Target, protein YffB from Pseudomonadota: MIKLVGLKNCDTCRKAKKWLEAEGFTYAFHDVRGDGLSAEDVSGWAAKLGWEALLNHRGTTWRGLSEEQKADVDEAKAIALIVESPALMKRPVFVSGNEVILGFKQDQMDALHALK

Starting design, a 93-residue minibinder: MKRYELTLKGKQEDEDGEPYIKIKIKAYDEDGNLDEDKTEEFTAYEESYEDDLNNYFDGKDPEAYEEIADIIESFFEDEEFQSSTEATENIYV

The predicted pose of the binder on its target:
């Protein structure tokens, strides 16, 4: 069972769903806007991927944060920011047991196949 | 000389009434050659197009990422951008 974490309207997430189905994976979709993100889940993913890799500090959502929110970001602050504003987490994220995979390019497809 | 070409087609609505813009990104090298492996099309929604850009750029060319993101944002805000309109923008790296 693979948990696909993303946004309902994300085109890359839709492509990932279609690929998982075509390749015969069993998966469940977690819509971060509808279902939210728990601090426990985000903390676990940050520990495996690195919080710097997981945090999206580009784009309009990051630019909309206050200077206080942007200042001196460490792992704990990055997790709190993502829980409060899930759009700050890069997507898609695939979770399978203890494995966490970020993104949907050939490298990630290869990694998902290796889990079979 | 290296550049990205961003093509945007006018705003449309999906079956649920959610607005989107069709976009295409092409990458050209310093000699002007198209890198076909980096040609991608997206159905870009206002709340999620940054996911598509993050995946496409994968941490590379952050200034190009930000310029493309700003362009897409402005097209979502443009009330006169119609479904029959196509725009092409060049982003130099």
């Amino acid at each position: 069972m693979i948990k696909l974490v993303g946004l309902k309207n994300c085109d890359t997430c839709r492509k990932a769903k279609k690929w998982l189905e075509a390749e015969g994976f069993t998966y469940a979709f977690h819509d971060v806007r509808g279902d939210g993100l728990s601090a426990e889940d985000v903390s676990g993913w940050a520990a495996k991927l690195g919080w710097e890799a997981l945090l999206n500090h580009r784009g309009t959502t990051w630019r909309g944060l206050s200077e206080e929110q942007k200042a001196d970001v460490d792992e704990a602050k990055a997790i709190a920011l993502i829980v409060e504003s899930p759009a700050l987490m890069k997507r898609p994220v695939f979770v399978s047991g203890n494995e966490v995979i970020l993104g949907f390019k050939q490298d990630q497809m290869d990694a998902l196949h290796a889990l079979k | 000389m290296k550049r990205y070409e961003l093509t945007l087609k006018g705003k449309q609505e999906d079956e649920d009434g959610e607005p989107y813009i069709k976009i295409k990104i092409k990458a050209y090298d310093e000699d002007g050659n198209l890198d076909e492996d980096k040609t991608e099309e997206f159905t870009a929604y206002e709340e999620s197009y940054e996911d598509d850009l993050n995946n496409y750029f994968d941490g590379k060319d952050p200034e190009a990422y930000e310029e493309i993101a700003d362009i897409i944002e402005s097209f979502f805000e443009d009330e006169e951008f119609q479904s029959s309109t196509e725009a092409t923008e060049n982003i130099y790296v």

The target site comprised loop residues L7–C10, N56, R58, G59, M89–R91 and G103–K105, and helical residues D11, T12, K15, R33, T60, T61 and R63, making it rich in basic side chains. All structures and outcomes described here were computed, and none was measured by experiment. Each candidate carried changes to the binder and was compared with the template, the best design up to that point.

## Candidate 1

The T43E+G59K variant showed far poorer predicted binding. In the template, T43 in strand 4 made a backbone hydrogen bond to target D11, while the binder's loop residue G59 had no stable contact. The variant could not be placed confidently on the target. A glutamate beside D11 may have been repelled, although neither change was tested alone.

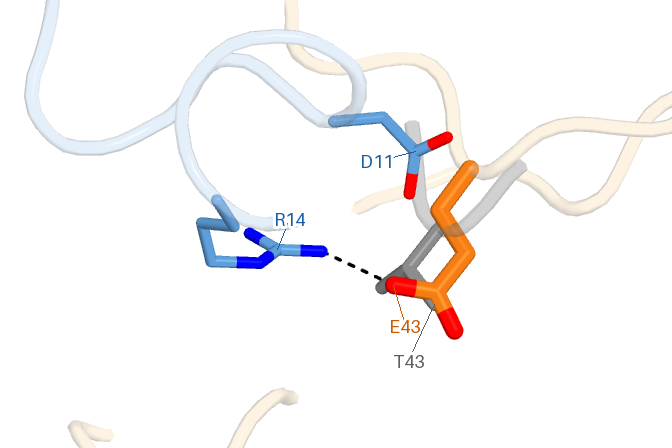
T43E near target D11 and R14, with the old side chain in gray, the new one in orange and target residues in blue. In every panel, a dashed line is a polar contact in that particular model; the text follows the consensus of the predictions, so the two can differ.

## Candidate 2

Introduced into the template, E41V+G59K produced no net change in predicted binding and was not retained. Valine kept the backbone hydrogen bond from strand 4 to target K15, as expected of a main-chain interaction, and K59 only grazed target R58. The tolerance of G59K here pointed to T43E as the likelier cause of the previous loss.

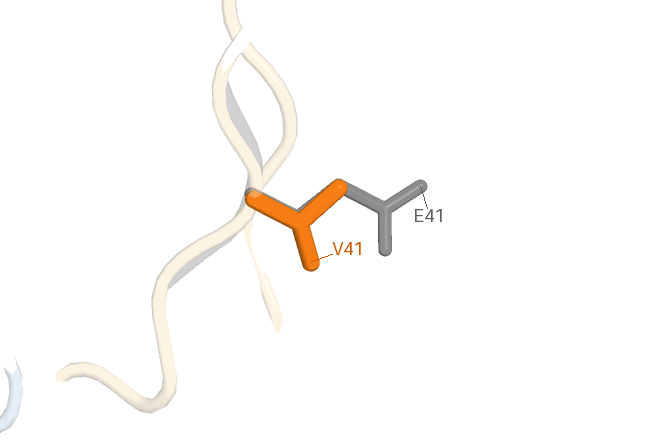
Close-up of E41V, with no target residue near enough to be drawn.

## Candidate 3

With Y49N+G59S, the binder was predicted to grip the target far worse. Y49 in helix 1 had only brushed target T60, and binder G59 had made no lasting contact, yet no reliable complex was obtained. The contacts did not explain this, although the tyrosine may have supported the binder's own structure.

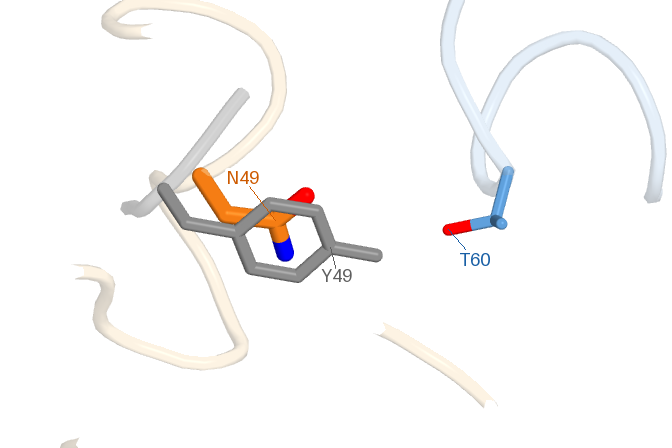
Y49N beside target T60.

## Candidate 4

Y49T+D70P was judged strongly detrimental to predicted binding, and the binder's position became uncertain. Besides again replacing Y49, it removed the carboxylate of D70, which had formed a salt bridge with target R63. Proline also lacks the amide hydrogen needed within a helix and may have distorted helix 2.

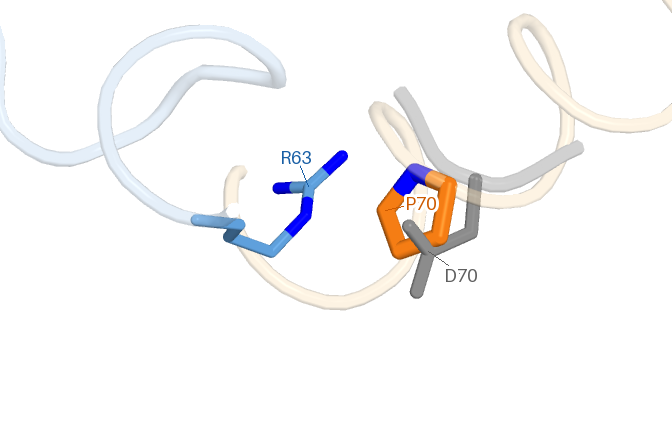
D70P beside target R63.

## Candidate 5

Of the template and the E50S+Y65R variant, the template was by far the better predicted binder. E50 in helix 1 had lain against target G59 and hydrogen-bonded to the T60 backbone, while Y65 in helix 2 had rested on target R58. The variant had no dependable placement. Serine has less reach than glutamate, and an arginine facing R58 plausibly introduced repulsion.

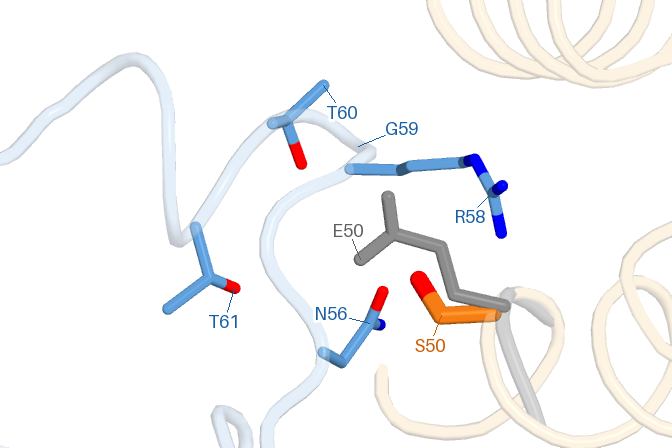
E50S, with the variant laid onto the earlier design's pose, near target N56 and R58–T61.

## Candidate 6

The D52G+D70G variant showed poorer predicted binding and no well-defined binding mode. D52 in helix 1 had hydrogen-bonded to both the backbone and side chain of target T12, despite lying near the like-charged D11. Glycine could replace neither this side chain nor the salt bridge from D70 to target R63, and it may also have loosened both helices.

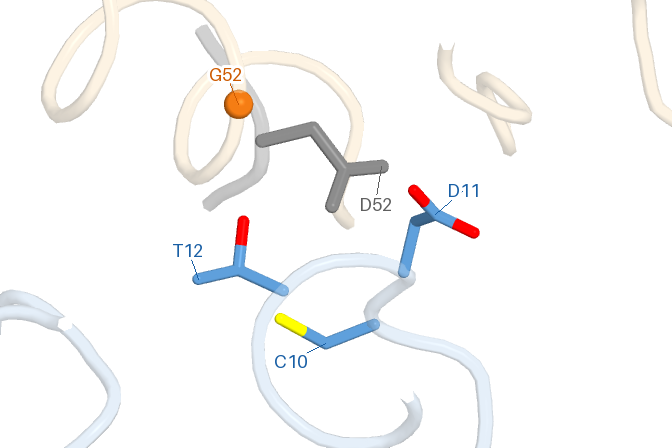
D52G near target C10, D11 and T12.

## Candidate 7

Introduced into the template, E18Q+S48Y produced a large loss in predicted binding. E18 in strand 3 had been only marginally in contact with target N9, whereas loop residue S48 had hydrogen-bonded to the N9 backbone and sat against target C10. No credible complex emerged, perhaps because tyrosine was too large for the space that serine had occupied.

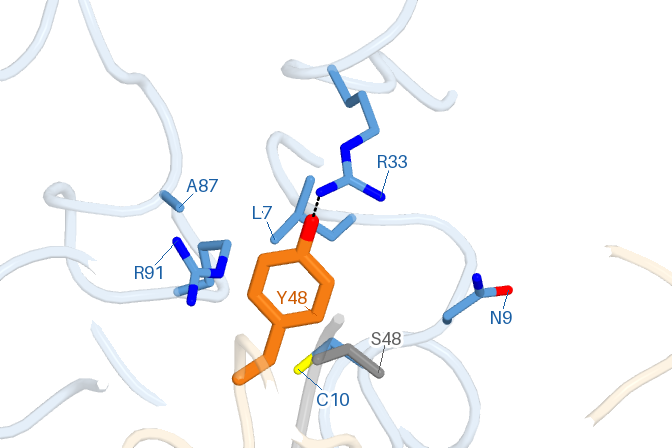
S48Y among target L7, N9, C10, R33 and R91.

## Candidate 8

With E41D+E50L, the modelled grip on the target was about the same, and the template was kept. D41 preserved the backbone hydrogen bond to target K15. L50 lost the hydrogen bond to the target T60 backbone and only skimmed N56, R58 and G59. A salt bridge appeared between binder E66 and target R58, possibly in compensation. The glutamate at position 50 thus appeared dispensable in this setting.

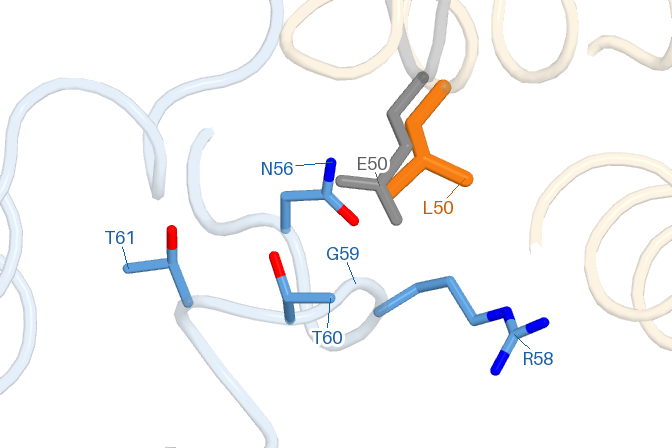
E50L near target N56 and R58–T61.

## Candidate 9

Y45F+D51E proved highly unfavorable to predicted binding, although both changes were conservative. Loop residue Y45 had leaned on target N9 and R14, and D51 in helix 1 had nestled against target C10 and R91, forming a salt bridge with the latter. The variant could not be positioned with confidence. Either the tyrosine hydroxyl or the short reach of aspartate may have mattered.

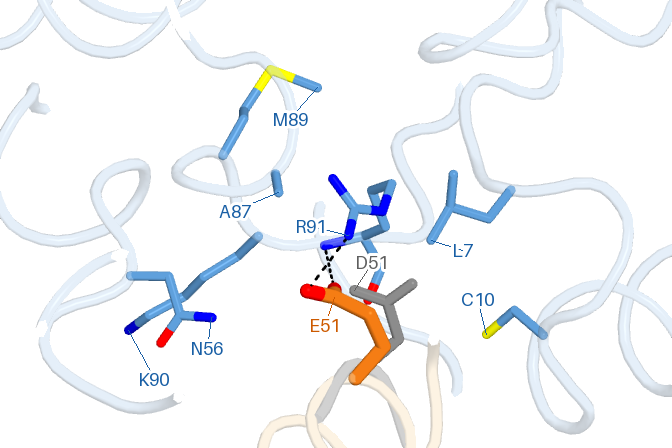
D51E among target L7, C10, N56 and M89–R91.

## Candidate 10

Between the template and the Y45V+N54Q variant, the prediction strongly favored the template, and the variant's placement was unresolved. Valine removed the ring that had covered target N9 and R14, while glutamine lengthened a helix 1 residue that had lightly contacted target N56 and K90. Both replacements of Y45 had now accompanied large losses, though each had a partner change.

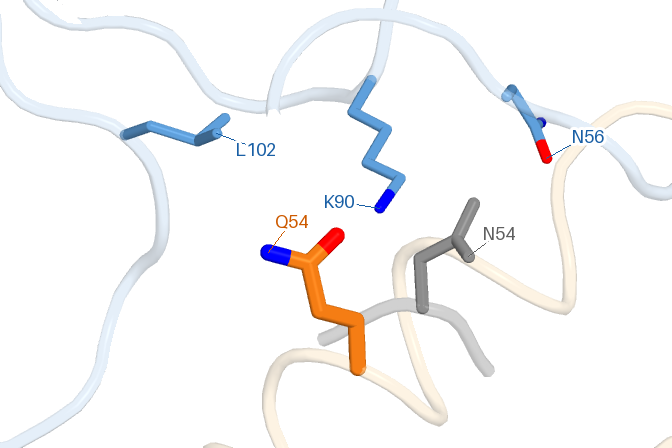
N54Q near target N56, K90 and L102.

## Candidate 11

The D52K+N55A variant showed much poorer predicted binding, with no trustworthy model of the complex. N55 in helix 1 had fitted against target T12 and F104 and hydrogen-bonded to the F104 backbone, which an alanine side chain cannot do. Lysine might have complemented target D11, but it could not accept hydrogen bonds from T12 as D52 could. Short polar groups seemed to suit this patch.

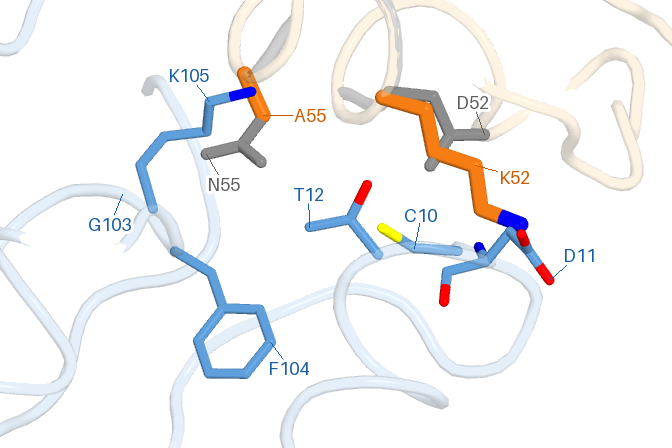
N55A and D52K, with the variant laid onto the earlier design's pose, near target C10–T12 and G103–K105.

## Candidate 12

Introduced into the template, D14N+E18I produced a gain in predicted binding, and this variant became the template. Position 14 in strand 2, previously without a stable contact, now hydrogen-bonded to target N9, and I18 packed against the residue that E18 had only grazed. Binder T43 also settled against target D11, while Y45 left target R14 and E47 lost its hydrogen bond to N9. An amide partner and an adjacent nonpolar surface plausibly suited N9, but their contributions could not be separated.

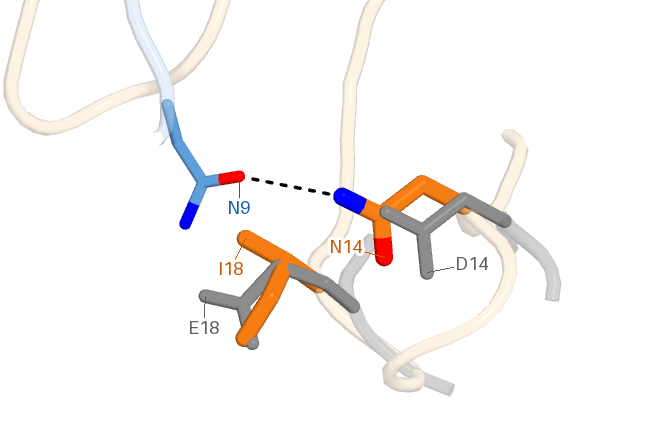
E18I and D14N around target N9.

## Candidate 13

With E66M+A87V, the binder was predicted to grip the target better, and both changes were carried forward. E66 in helix 2 had formed a salt bridge with target R58 in the current template, whereas methionine made only glancing contact with R58 and R63. Binder position 87 in strand 5 had no persistent target contact before or after. The contacts did not account for the gain, although valine's preference for strands may have steadied the fold.

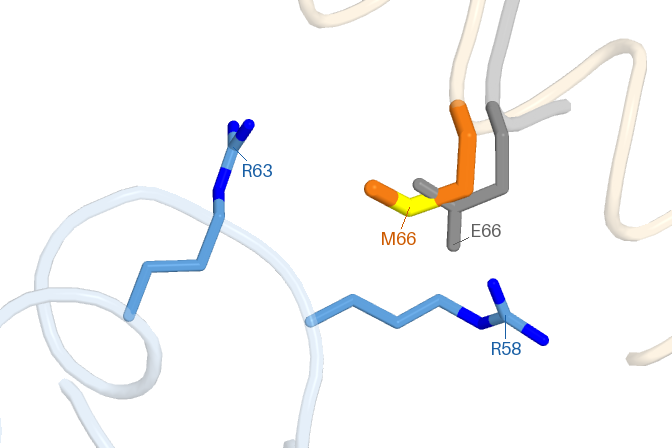
E66M near target R58 and R63.

## Candidate 14

D16E+N55F was judged detrimental to predicted binding. Loop residue 16 kept its salt bridge with target K8. F55 lay against target T12, F104 and K105 but lost the hydrogen bond to the F104 backbone, while binder D51 gained contact with target C10. The broader packing apparently did not make up for the missing asparagine amide.

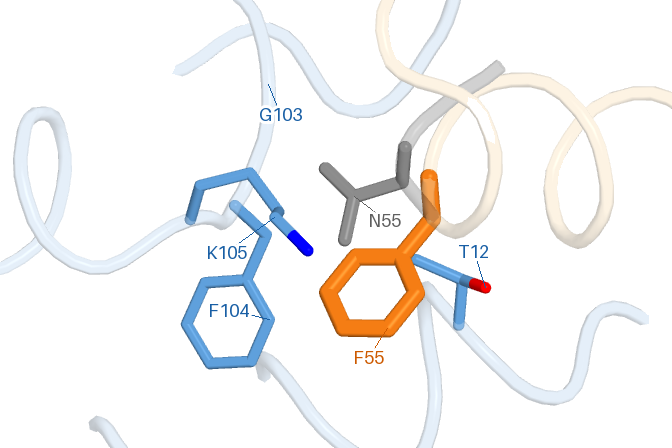
N55F near target T12 and G103–K105.

## Candidate 15

Of the template and the D16Y+E73P variant, neither was the better predicted binder, so the template stood. Y16 gave up the salt bridge with target K8, and P73 in helix 2 lost the contact of E73 with target T60. Elsewhere, binder S48 met target L7, P62 met target R58, and Y65 hydrogen-bonded to target N56. These gains may have offset the losses.

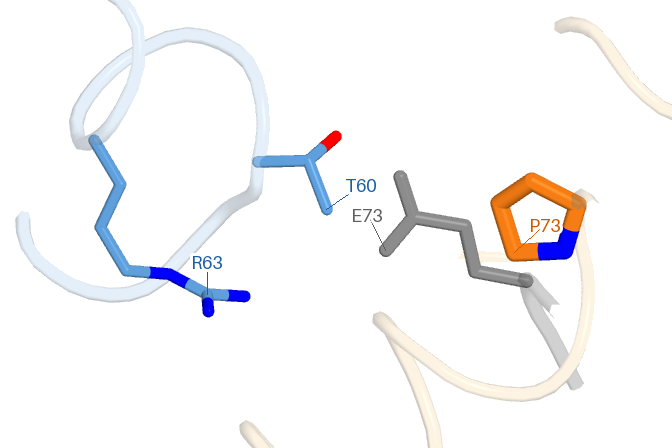
E73P near target T60 and R63.

## Candidate 16

The N55D+E73A variant showed far poorer predicted binding and could not be reliably placed. Alanine shortened the side chain that had rested on target T60, but that contact had just been lost without net cost, making N55D the likelier cause. Aspartate resembles asparagine in shape but lacks its amide donor, which the target F104 backbone may have required.

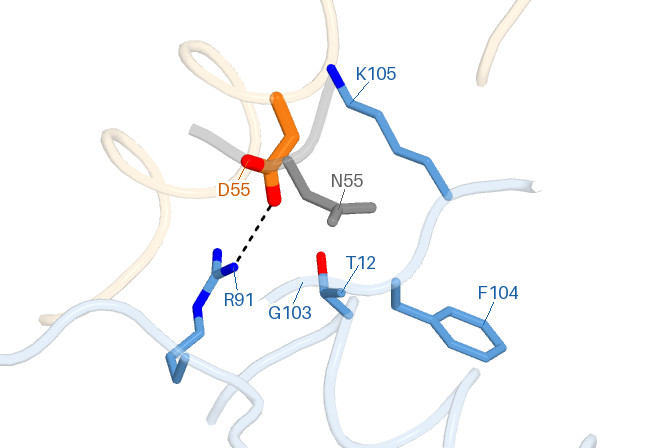
N55D near target T12, R91 and G103–K105.

## Candidate 17

Introduced into the template, Y49F+Y65L produced a loss in predicted binding. F49 lacked the tyrosine's faint contact with target T60, while L65 still lay against target R58. Contact with target K105 passed from binder D58 to N55. These small shifts explained little, but an aromatic ring can stack on arginine in a way that leucine cannot, and either tyrosine hydroxyl may have contributed.

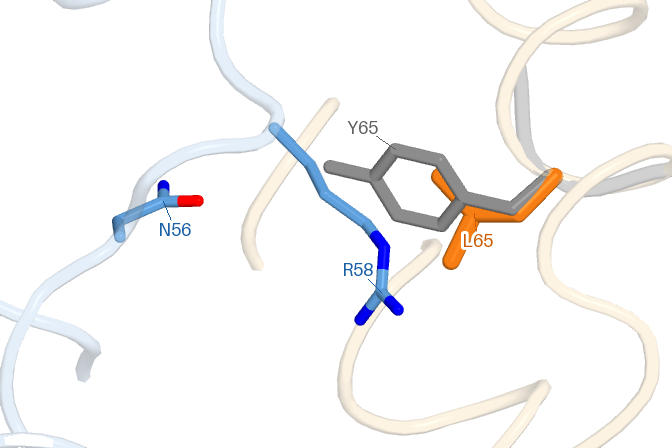
Y65L near target N56 and R58.

## Candidate 18

With G59D+S83A, the modelled grip on the target improved, and both changes were retained. Where binder G59 had made no stable contact, D59 packed against target R58, made a backbone hydrogen bond to it and formed a salt bridge with target K90. Binder P62 also closed onto R58, while E73 left target T60. Loop position 83 remained without a steady contact. A carboxylate between basic residues, which neither lysine nor serine had offered, was the probable source of the gain, although it was not tested alone.

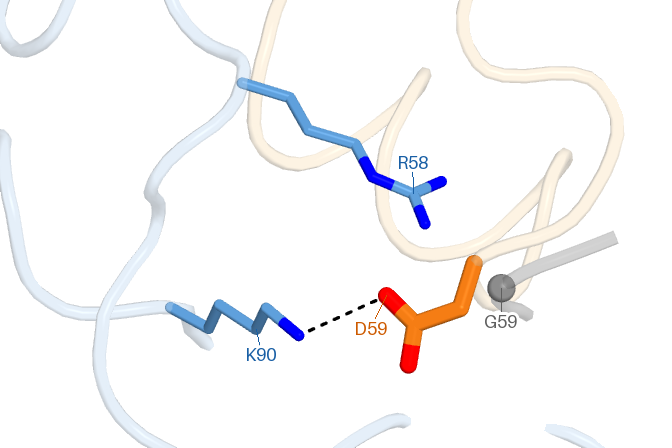
G59D near target R58 and K90.

## Final design

Candidate 18 was the best design overall. It carried D14N+E18I+G59D+E66M+S83A+A87V, had a confidently modelled interface and was predicted to bind far better than the starting design.

Final sequence: MKRYELTLKGKQENEDGIPYIKIKIKAYDEDGNLDEDKTEEFTAYEESYEDDLNNYFDDKDPEAYMEIADIIESFFEDEEFQASTEVTENIYV

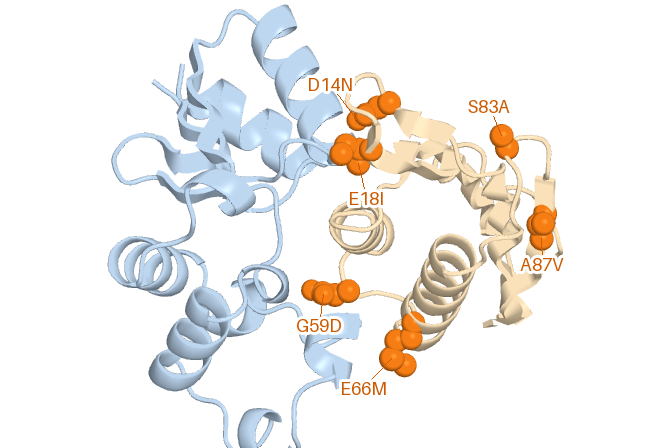
The final complex, with the target in pale blue, the binder in pale orange and side chains that differ from the start as orange spheres.

The predictions favored acidic binder residues facing the target's basic ones: D51 at R91, D59 at K90, D70 at R63 and E47 at R33. They also favored short hydrogen-bonding side chains along the target backbone, namely S48 at N9, D52 at T12 and N55 at F104. Target N9 was best served by an amide at binder position 14 and packing from I18 and Y45, while target R58 was flanked by D59, P62 and Y65. Not every salt bridge was needed, since those from binder positions 16 and 66 were lost without net predicted cost, and positions 41, 50 and 73 also tolerated some replacements.

The predictions disfavored an acid at binder position 43 beside target D11, bulk at 48, a longer acid at 51, a positive charge at 65, and glycine or proline at 70. Every tested replacement of Y45, Y49, D52, N55 or Y65 also accompanied poorer predicted binding. Because all changes were made in pairs, these preferences for individual positions remained inferences.